# Reading an interface by mutation: a minibinder for a DUF559 protein

The target is a DUF559 domain-containing protein from Alphaproteobacteria, possibly a single domain of it: MARLGGGGSPIRSTSKAAQEVSRTAISDEHYVLDLCDAVLGLKAVRQHCFPFLTGDPDRRGYRKPLPVDGFYPALSLVVEYHERQHRERVGFFDDKPTVSGVPRGEQRRRYDERRADLLPKHGYRLIVLEVDEFAHDRAKRLLRHSNDKEIVSRRLQDFRTQVGSSSVLSAD

The starting binder has 65 residues: EVDLDKLNFEEERKYMLKVFRKYAKELTDEEFYSQSLKFISENWINQDDYTLDELIEGYKKLLAQ

Backbone model:
Amino acid sequence: MARLGGGGSPIRSTSKAAQEVSRTAISDEHYVLDLCDAVLGLKAVRQHCFPFLTGDPDRRGYRKPLPVDGFYPALSLVVEYHERQHRERVGFFDDKPTVSGVPRGEQRRRYDERRADLLPKHGYRLIVLEVDEFAHDRAKRLLRHSNDKEIVSRRLQDFRTQVGSSSVLSAD
Amino acid sequence: EVDLDKLNFEEERKYMLKVFRKYAKELTDEEFYSQSLKFISENWINQDDYTLDELIEGYKKLLAQ
């Protein structure tokens, strides 16, 4: 079974049994971004923060950064993974007030829109991968099908650094 | 005891991961990062009045289910 990042670390004596049990502990976001890394031959900077991409101010006027799921600096590319139904899910803190004065789900929607607005304005490409693009169960959890890498490869084809893109520019 | 308001985001995230690691000793590094970074991103940036104890309790509940 594929353990991302090369498995078998000598750090944990129970790692093989724990790895088999804990495959369910790898989030679908993490899994999808690992596929993106494999397709691009690069490692994303996970949960990266840009200075221009911040949330609403807190009581002291401070705006915390809004992380992006994965950032590929060499490509000026941000990849986000969105789980449509999980945006409506109530988490442990969903009942606490937000700094925006709106419910948590609305705040998440506003922040997704802010990423989509500001990233292109600052020269970054944004690719949003949605759960519905992949094989998933009725609860919108990914089945982690062997075809998933090909789906990601197609979505990222413009960012693969093969000879095709440079020969197109030369052939103008 | 650490004043989270004095840390920048990267320093605060590293500190929270260090604290959370104590409660997730059975996870591999990959499993730990997968769950913990998402928890921090979804819960930390939305609120300015969490205490460290509240974040720890929420994290423990995440690990339980």
């Amino acid at each position: 079974m594929a353990r991302l990042g090369g498995g078998g670390s000598p750090i944990r004596s129970t790692s093989k049994a724990a790895q088999e049990v804990s495959r369910t502990a790898i989030s679908d976001e993490h899994y999808v971004l690992d596929l993106c890394d494999a397709v691009l031959g690069l490692k994303a900077v996970r949960q990266h923060c840009f200075p221009f991409l911040t949330g609403d101010p807190d009581r002291r006027g401070y705006r915390k950064p809004l992380p992006v799921d994965g950032f590929y600096p060499a490509l000026s590319l941000v990849v986000e993974y969105h789980e449509r139904q999980h945006r409506e899910r109530v988490g442990f803190f969903d009942d606490k007030p937000t700094v925006s004065g709106v419910p948590r789900g609305e705040q998440r929607r506003r922040y997704d829109e802010r990423r989509a607005d500001l990233l292109p304005k600052h020269g970054y490409r944004l690719i949003v991968l949605e759960v519905d693009e992949f094989a998933h169960d009725r609860a919108k959890r990914l089945l982690r099908h062997s075809n998933d890498k090909e789906i990601v490869s197609r979505r990222l084809q413009d960012f693969r650094t093969q000879v095709g893109s440079s020969s197109v520019l030369s052939a103008d | 005891e650490v004043d989270l308001d004095k840390l920048n985001f990267e320093e605060e995230r590293k500190y929270m991961l260090k604290v959370f690691r104590k409660y997730a000793k059975e996870l591999t590094d990959e499993e730990f990062y997968s769950q913990s970074l998402k928890f921090i991103s979804e819960n930390w940036i939305n609120q300015d009045d969490y205490t460290l104890d509240e974040l720890i309790e929420g994290y423990k509940k995440l690990l339980a289910q």

The target site includes a stretch from S22 to H30, a loop patch around Q47 and P67, and the aromatic pair F92 and F93, with basic residues such as R59, K96 and R104 also taking part. The binder meets it mainly through helix 2 and the following loop.

All structures and binding effects here are computed predictions, not experimental findings. Each round mutates the baseline, the best design so far. Residues are the binder's unless marked as the target's.

## Round 1: S34A

S34, in helix 2, rests against target I26 and H30 and hydrogen-bonds to the backbone of target S27. Can you tell whether S34A improves affinity?

No, predicted affinity drops, and the binder cannot be placed reliably. Alanine lacks the hydroxyl, so that hydrogen bond probably matters.

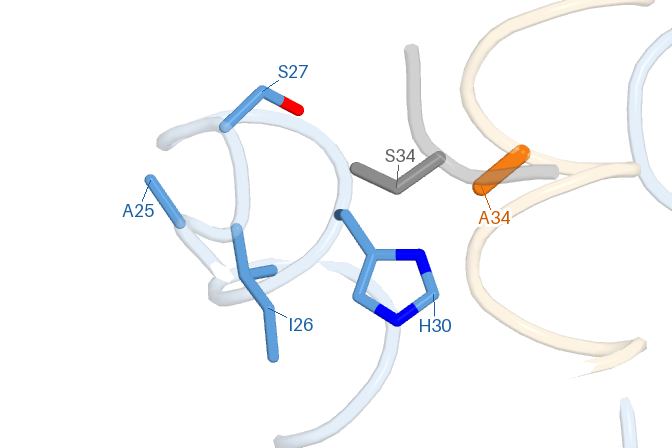
S34A beside target I26, S27 and H30, with the old side chain gray, the new one orange and target residues blue. Dashes in these pictures mark polar contacts in a single prediction; a bond that most other predictions lack is treated as absent in the text.

## Round 2: E31D

E31, in helix 2, hydrogen-bonds to target S22 and touches target A25 and I26. Would E31D count as affinity-maturing?

No, it erodes predicted affinity, leaving no trustworthy pose. The charge is unchanged, which suggests aspartate is too short.

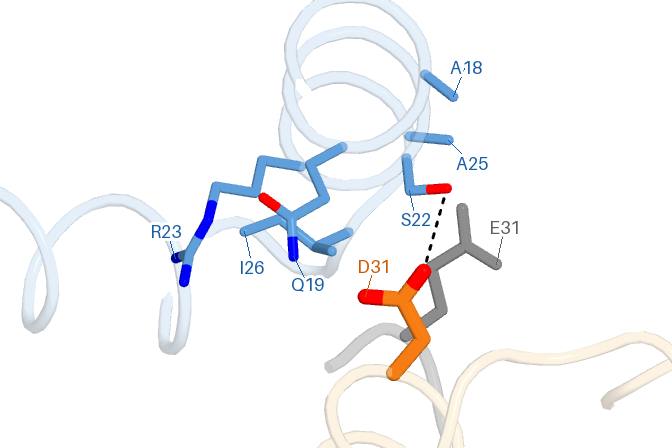
E31D beside target S22, A25 and I26.

## Round 3: Q47Y

Binder Q47, in the loop after helix 2, grazes target K64, P97 to V99, and R104. Which binds more strongly, Q47Y or the baseline?

The baseline does, in the prediction. Tyrosine brushes only target K64. N43 and D49 gain hydrogen bonds while Q35 and Y50 lose theirs, so the ring may disturb the fit.

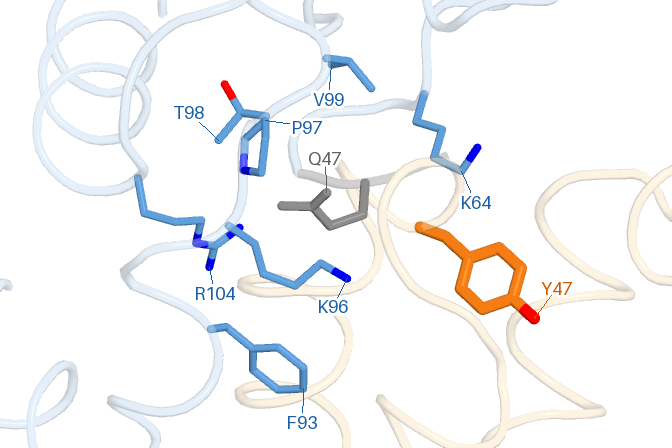
Q47Y beside target K64, P97, V99 and R104.

## Round 4: E30V

E30, in helix 2, lies against target I26 and H30, near the like charge of target D34. If the baseline acquires E30V, which way does binding move?

Probably nowhere; the prediction stays flat. Valine touches only target H30, so relief from repulsion may offset lost packing.

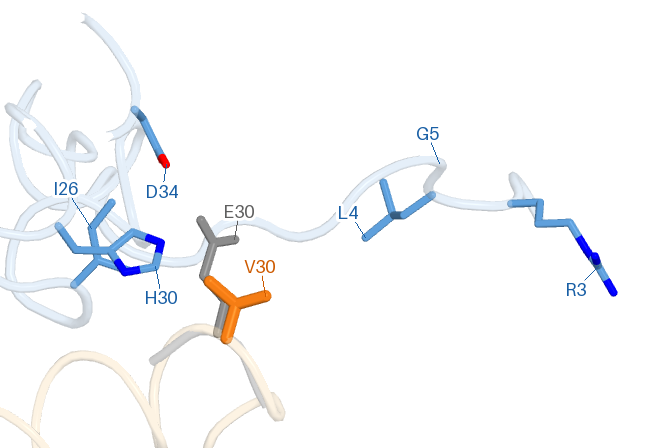
E30V beside target I26, H30 and D34.

## Round 5: E31K

E31 still contacts target S22, A25 and I26. Does reversing its charge with E31K improve affinity?

No, computed affinity drops and the pose becomes uncertain. Lysine has length but cannot accept a hydrogen bond, which may matter here.

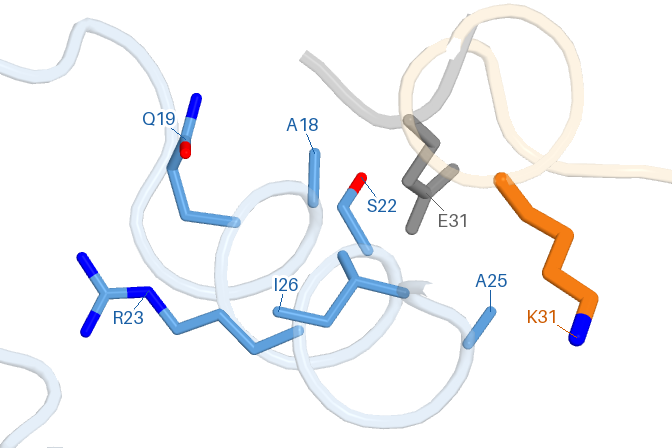
E31K beside target S22, R23 and I26.

## Round 6: N43L

N43, in helix 2, sits against target F93. Would N43L mature affinity?

Yes, predicted affinity rises, and this becomes the baseline. Leucine keeps the contact, and a shifted pose brings S41, W44 and I45 against target P67, P65 and Y111, respectively. A hydrocarbon side chain probably suits the aromatic ring better than an amide.

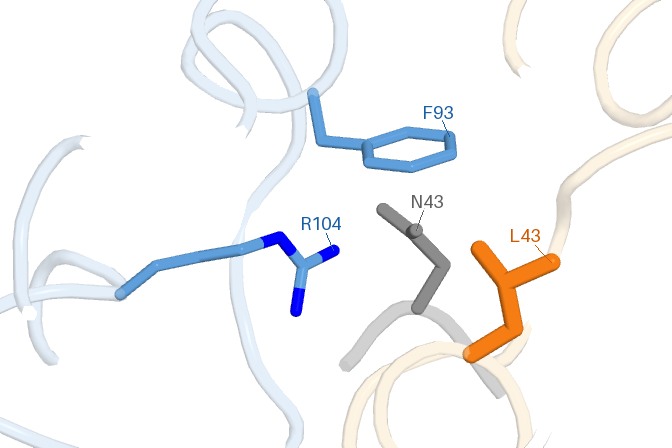
N43L beside target F93 and R104.

## Round 7: Q35K

Q35, in helix 2, touches target A25 and hydrogen-bonds to its backbone. Rank Q35K against the baseline: which binds more strongly?

The baseline is predicted to. Lysine finds no lasting partner, and neighboring S34 loses a backbone hydrogen bond to target S27, suggesting this end of the helix loosens.

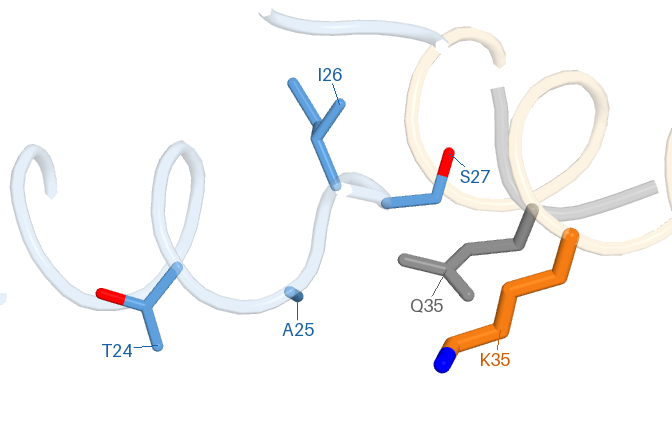
Q35K beside target T24, A25 and S27.

## Round 8: R13T, S41N, G58Y and K61W

R13, in helix 1, and S41, in helix 2, hydrogen-bond to target Q47. In helix 3, G58 skims target F92 and K61 leans on it. With all four mutations, where does binding go?

Sharply downward in the prediction, with no reliable pose. Two bulky rings may crowd target F92, but no single mutation can be blamed.

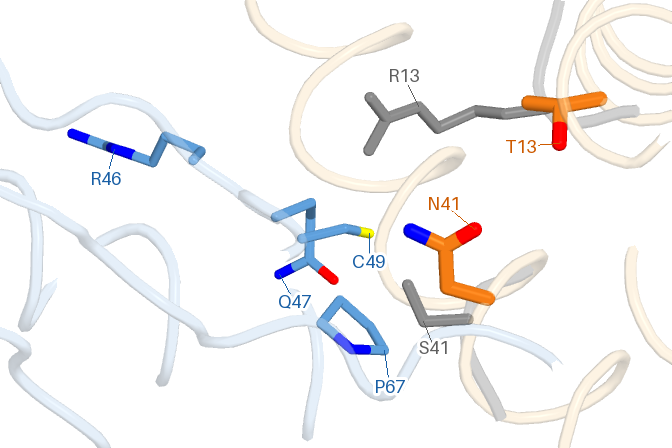
S41N and R13T beside target Q47, C49 and P67.

## Round 9: A24S

A24, in the loop after helix 1, has no stable target contact. Can you say whether A24S improves affinity?

No, predicted affinity is steady, although N46 loses a hydrogen bond to target Q107. Serine also stays off the target, which likely explains the tie.

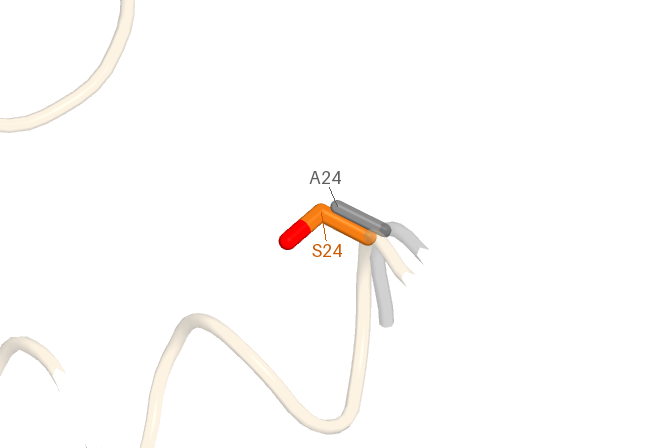
A24S, with no target residue near enough to draw.

## Round 10: S41A and W44Y

In helix 2, S41 contacts target Q47 and P67, while W44 packs against and hydrogen-bonds to target K64 and P65. Is S41A with W44Y affinity-maturing?

No, the pair erodes modelled affinity. Alanine only skims its partners, and tyrosine keeps just the packing against target K64. Losing the broad indole may be the cost, though this is not isolated.

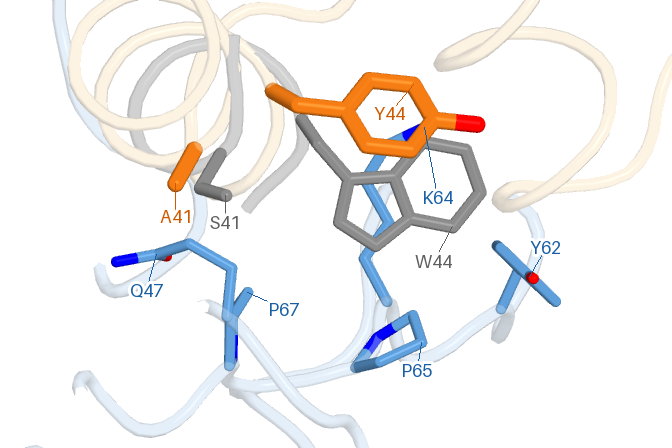
W44Y and S41A beside target Q47, K64, P65 and P67.

## Round 11: K25P and K61R

Loop residue K25 has no regular target partner, and K61 touches target F92. Which binds more strongly, the double mutant or the baseline?

The baseline, by prediction. Arginine still meets target F92 and proline stays out of contact, but W44 loses its packing on target P65. Proline might strain the loop; the contacts do not settle it.

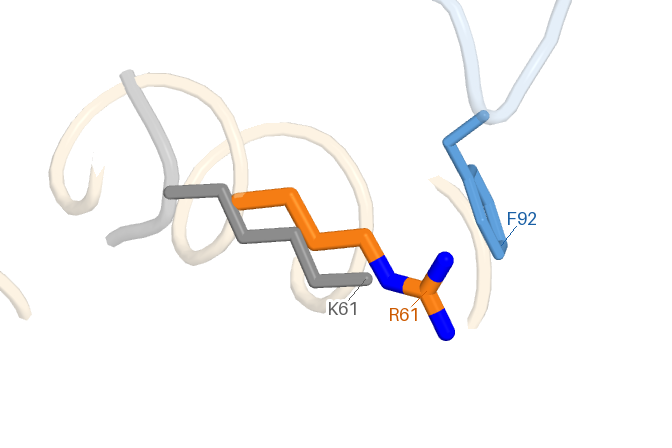
K61R beside target F92.

## Round 12: R13Q, E31Q, Q35K and S41A

R13 and S41 hydrogen-bond to target Q47, E31 touches target A25 and I26, and Q35 bonds to the backbone of target A25. If all four mutate, which way does binding move?

Upward in the prediction, and all four are kept. The pose shifts: Q31 hydrogen-bonds to the backbone of target T24, and K35 to that of target S22, R23 and A25. A41 nestles against target Q47 and P67, while Q13 only grazes the former.

Q35K fares worse alone, so its new bonds probably depend on the accompanying mutations.

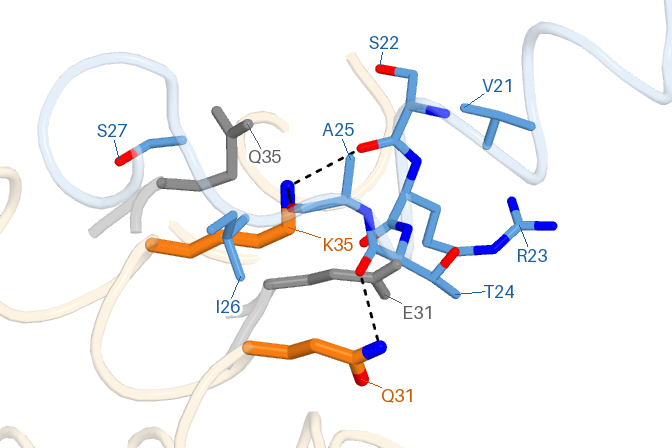
Q35K and E31Q beside target S22, R23, T24 and A25.

## Round 13: F9Y, E30H, N46M and E54H

F9, in helix 1, covers target Q47, C49 and P67, and E30 touches target I26 and H30. Loop residue N46 hydrogen-bonds to target R104, while E54, in helix 3, currently lacks a partner. Do these mutations improve affinity?

No, predicted affinity falls steeply and no dependable pose emerges. Burying a hydroxyl at 9 or removing the amide at 46 could contribute, but the effects cannot be separated.

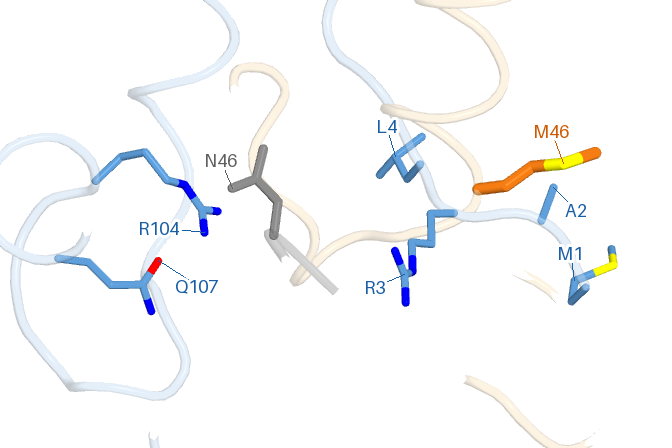
N46M, with the variant laid onto the earlier design's pose, beside target R104 and Q107.

## Round 14: L55S

L55, in helix 3, no longer holds its initial contact with target F93. Would L55S be affinity-maturing?

Yes, it matures predicted affinity and joins the baseline. Serine merely brushes target F92, but binder D5, Q47 and D48 gain hydrogen bonds to target R60, K64 and R59, respectively. The benefit seems indirect.

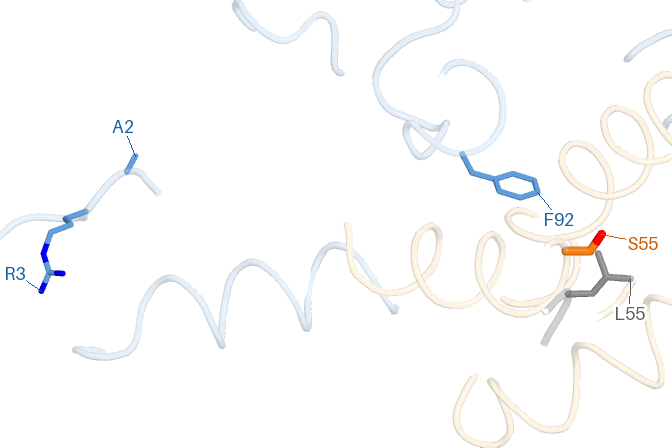
L55S beside target A2, R3 and F92.

## Round 15: E30D and I45M

E30 touches target I26 and hydrogen-bonds to target H30. I45, ending helix 2, fits against target L66, P67 and Y111. Which is stronger, this double mutant or the baseline?

The baseline is expected to bind more strongly. Aspartate hardly reaches its partners and methionine loses target Y111, so poorer packing at either position could be responsible.

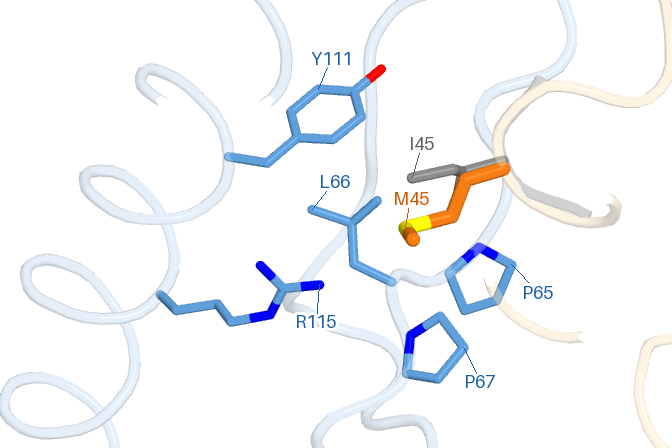
I45M beside target L66, P67 and Y111.

## Round 16: E12Y and D49N

E12, in helix 1, makes no lasting target contact. Loop residue D49 forms a salt bridge with target R104 and hydrogen bonds with target K96 and V99. Where would E12Y with D49N take binding?

Upward, by prediction, and both carry forward. Y12 stays off the target, N49 bonds to the backbone of target P97, and E42 gains a salt bridge with target R104. This exchange of partners may help, but neither mutation is tested alone.

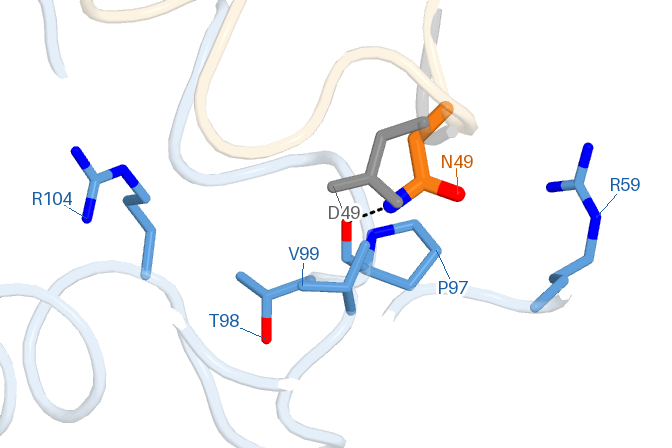
D49N beside target P97, V99 and R104.

## Round 17: D5E and N49T

D5, near the N-terminus, contacts target R60, and N49 bonds to target P97. Can you tell whether D5E with N49T improves affinity?

No, computed affinity holds steady and the baseline stays. E5 forms salt bridges with target R59 and R60, while threonine loses the bond to target P97. Gain and loss may cancel.

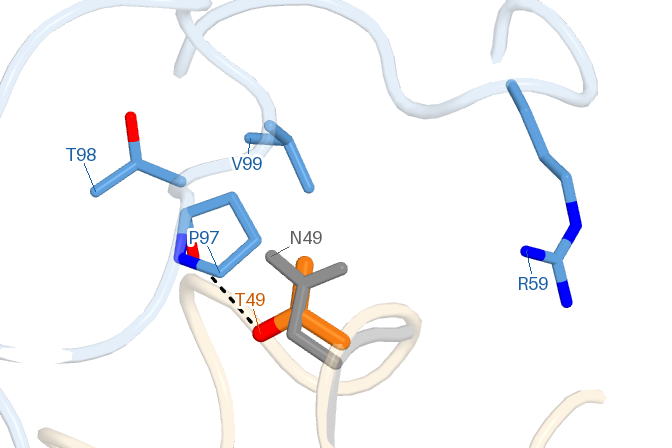
N49T beside target P97, T98 and V99.

## Round 18: E26K

E26, in the loop before helix 2, has no persistent target contact. Would E26K mature affinity?

No, predicted affinity stays flat. Lysine finds no partner either, which probably makes its charge unimportant, though Q31 moves from target T24 to A25.

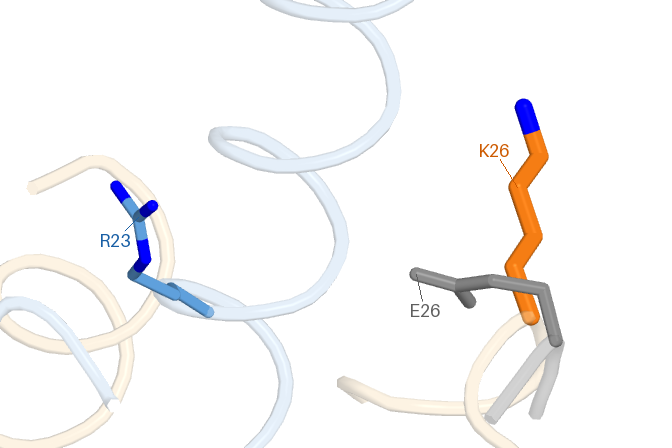
E26K beside target R23.

## Round 19: S34V and Q65Y

S34 hydrogen-bonds to target S27, and the backbone of terminal Q65 bonds to target S22. Which binds more strongly, S34V with Q65Y or the baseline?

The baseline, by a wide predicted margin. Valine still touches target I26 and H30 but loses the hydrogen bonds, and tyrosine only grazes target R141. As with S34A, the missing hydroxyl is a likely cause, though Q65Y may share the blame.

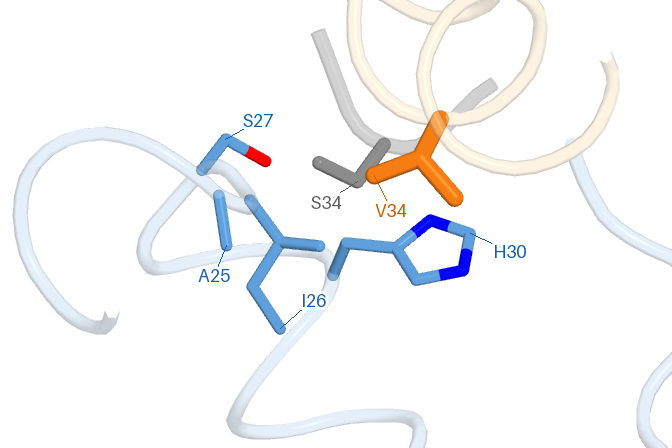
S34V beside target I26, S27 and H30.

## What this target wants from a binder

The best design comes from round 16 and is predicted to bind far better than the start. It carries E12Y, R13Q, E31Q, Q35K, S41A, N43L, D49N and L55S: EVDLDKLNFEEYQKYMLKVFRKYAKELTDEQFYSKSLKFIAELWINQDNYTLDESIEGYKKLLAQ

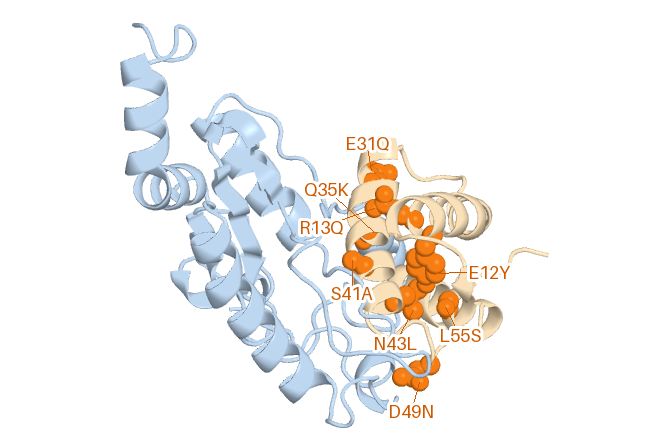
The final complex, with the target pale blue, the binder pale orange and side chains that differ from the start as orange spheres.

The predictions favor hydrogen bonds to the target backbone from S22 to S27, supplied by serine at 34 and, as part of a combination, glutamine at 31 and lysine at 35. Further along helix 2, they favor nonpolar packing: F39 and L43 on target F92 and F93, W44 on target K64, P65 and P67, and I45 on target L66 and Y111. F9 and A41 add packing on target P67, and Y50 joins the aromatic pair. Around these, acidic E42, D48 and E54 pair with target R104, R59 and K96, respectively, and serine does better than leucine at 55.

The predictions disfavor removing the hydroxyl at 34, placing aspartate or lysine at 31, putting tyrosine at 47, and introducing Q35K alone. Replacing F9, W44, I45 or N46 also looks risky, although that evidence comes only from combined mutations.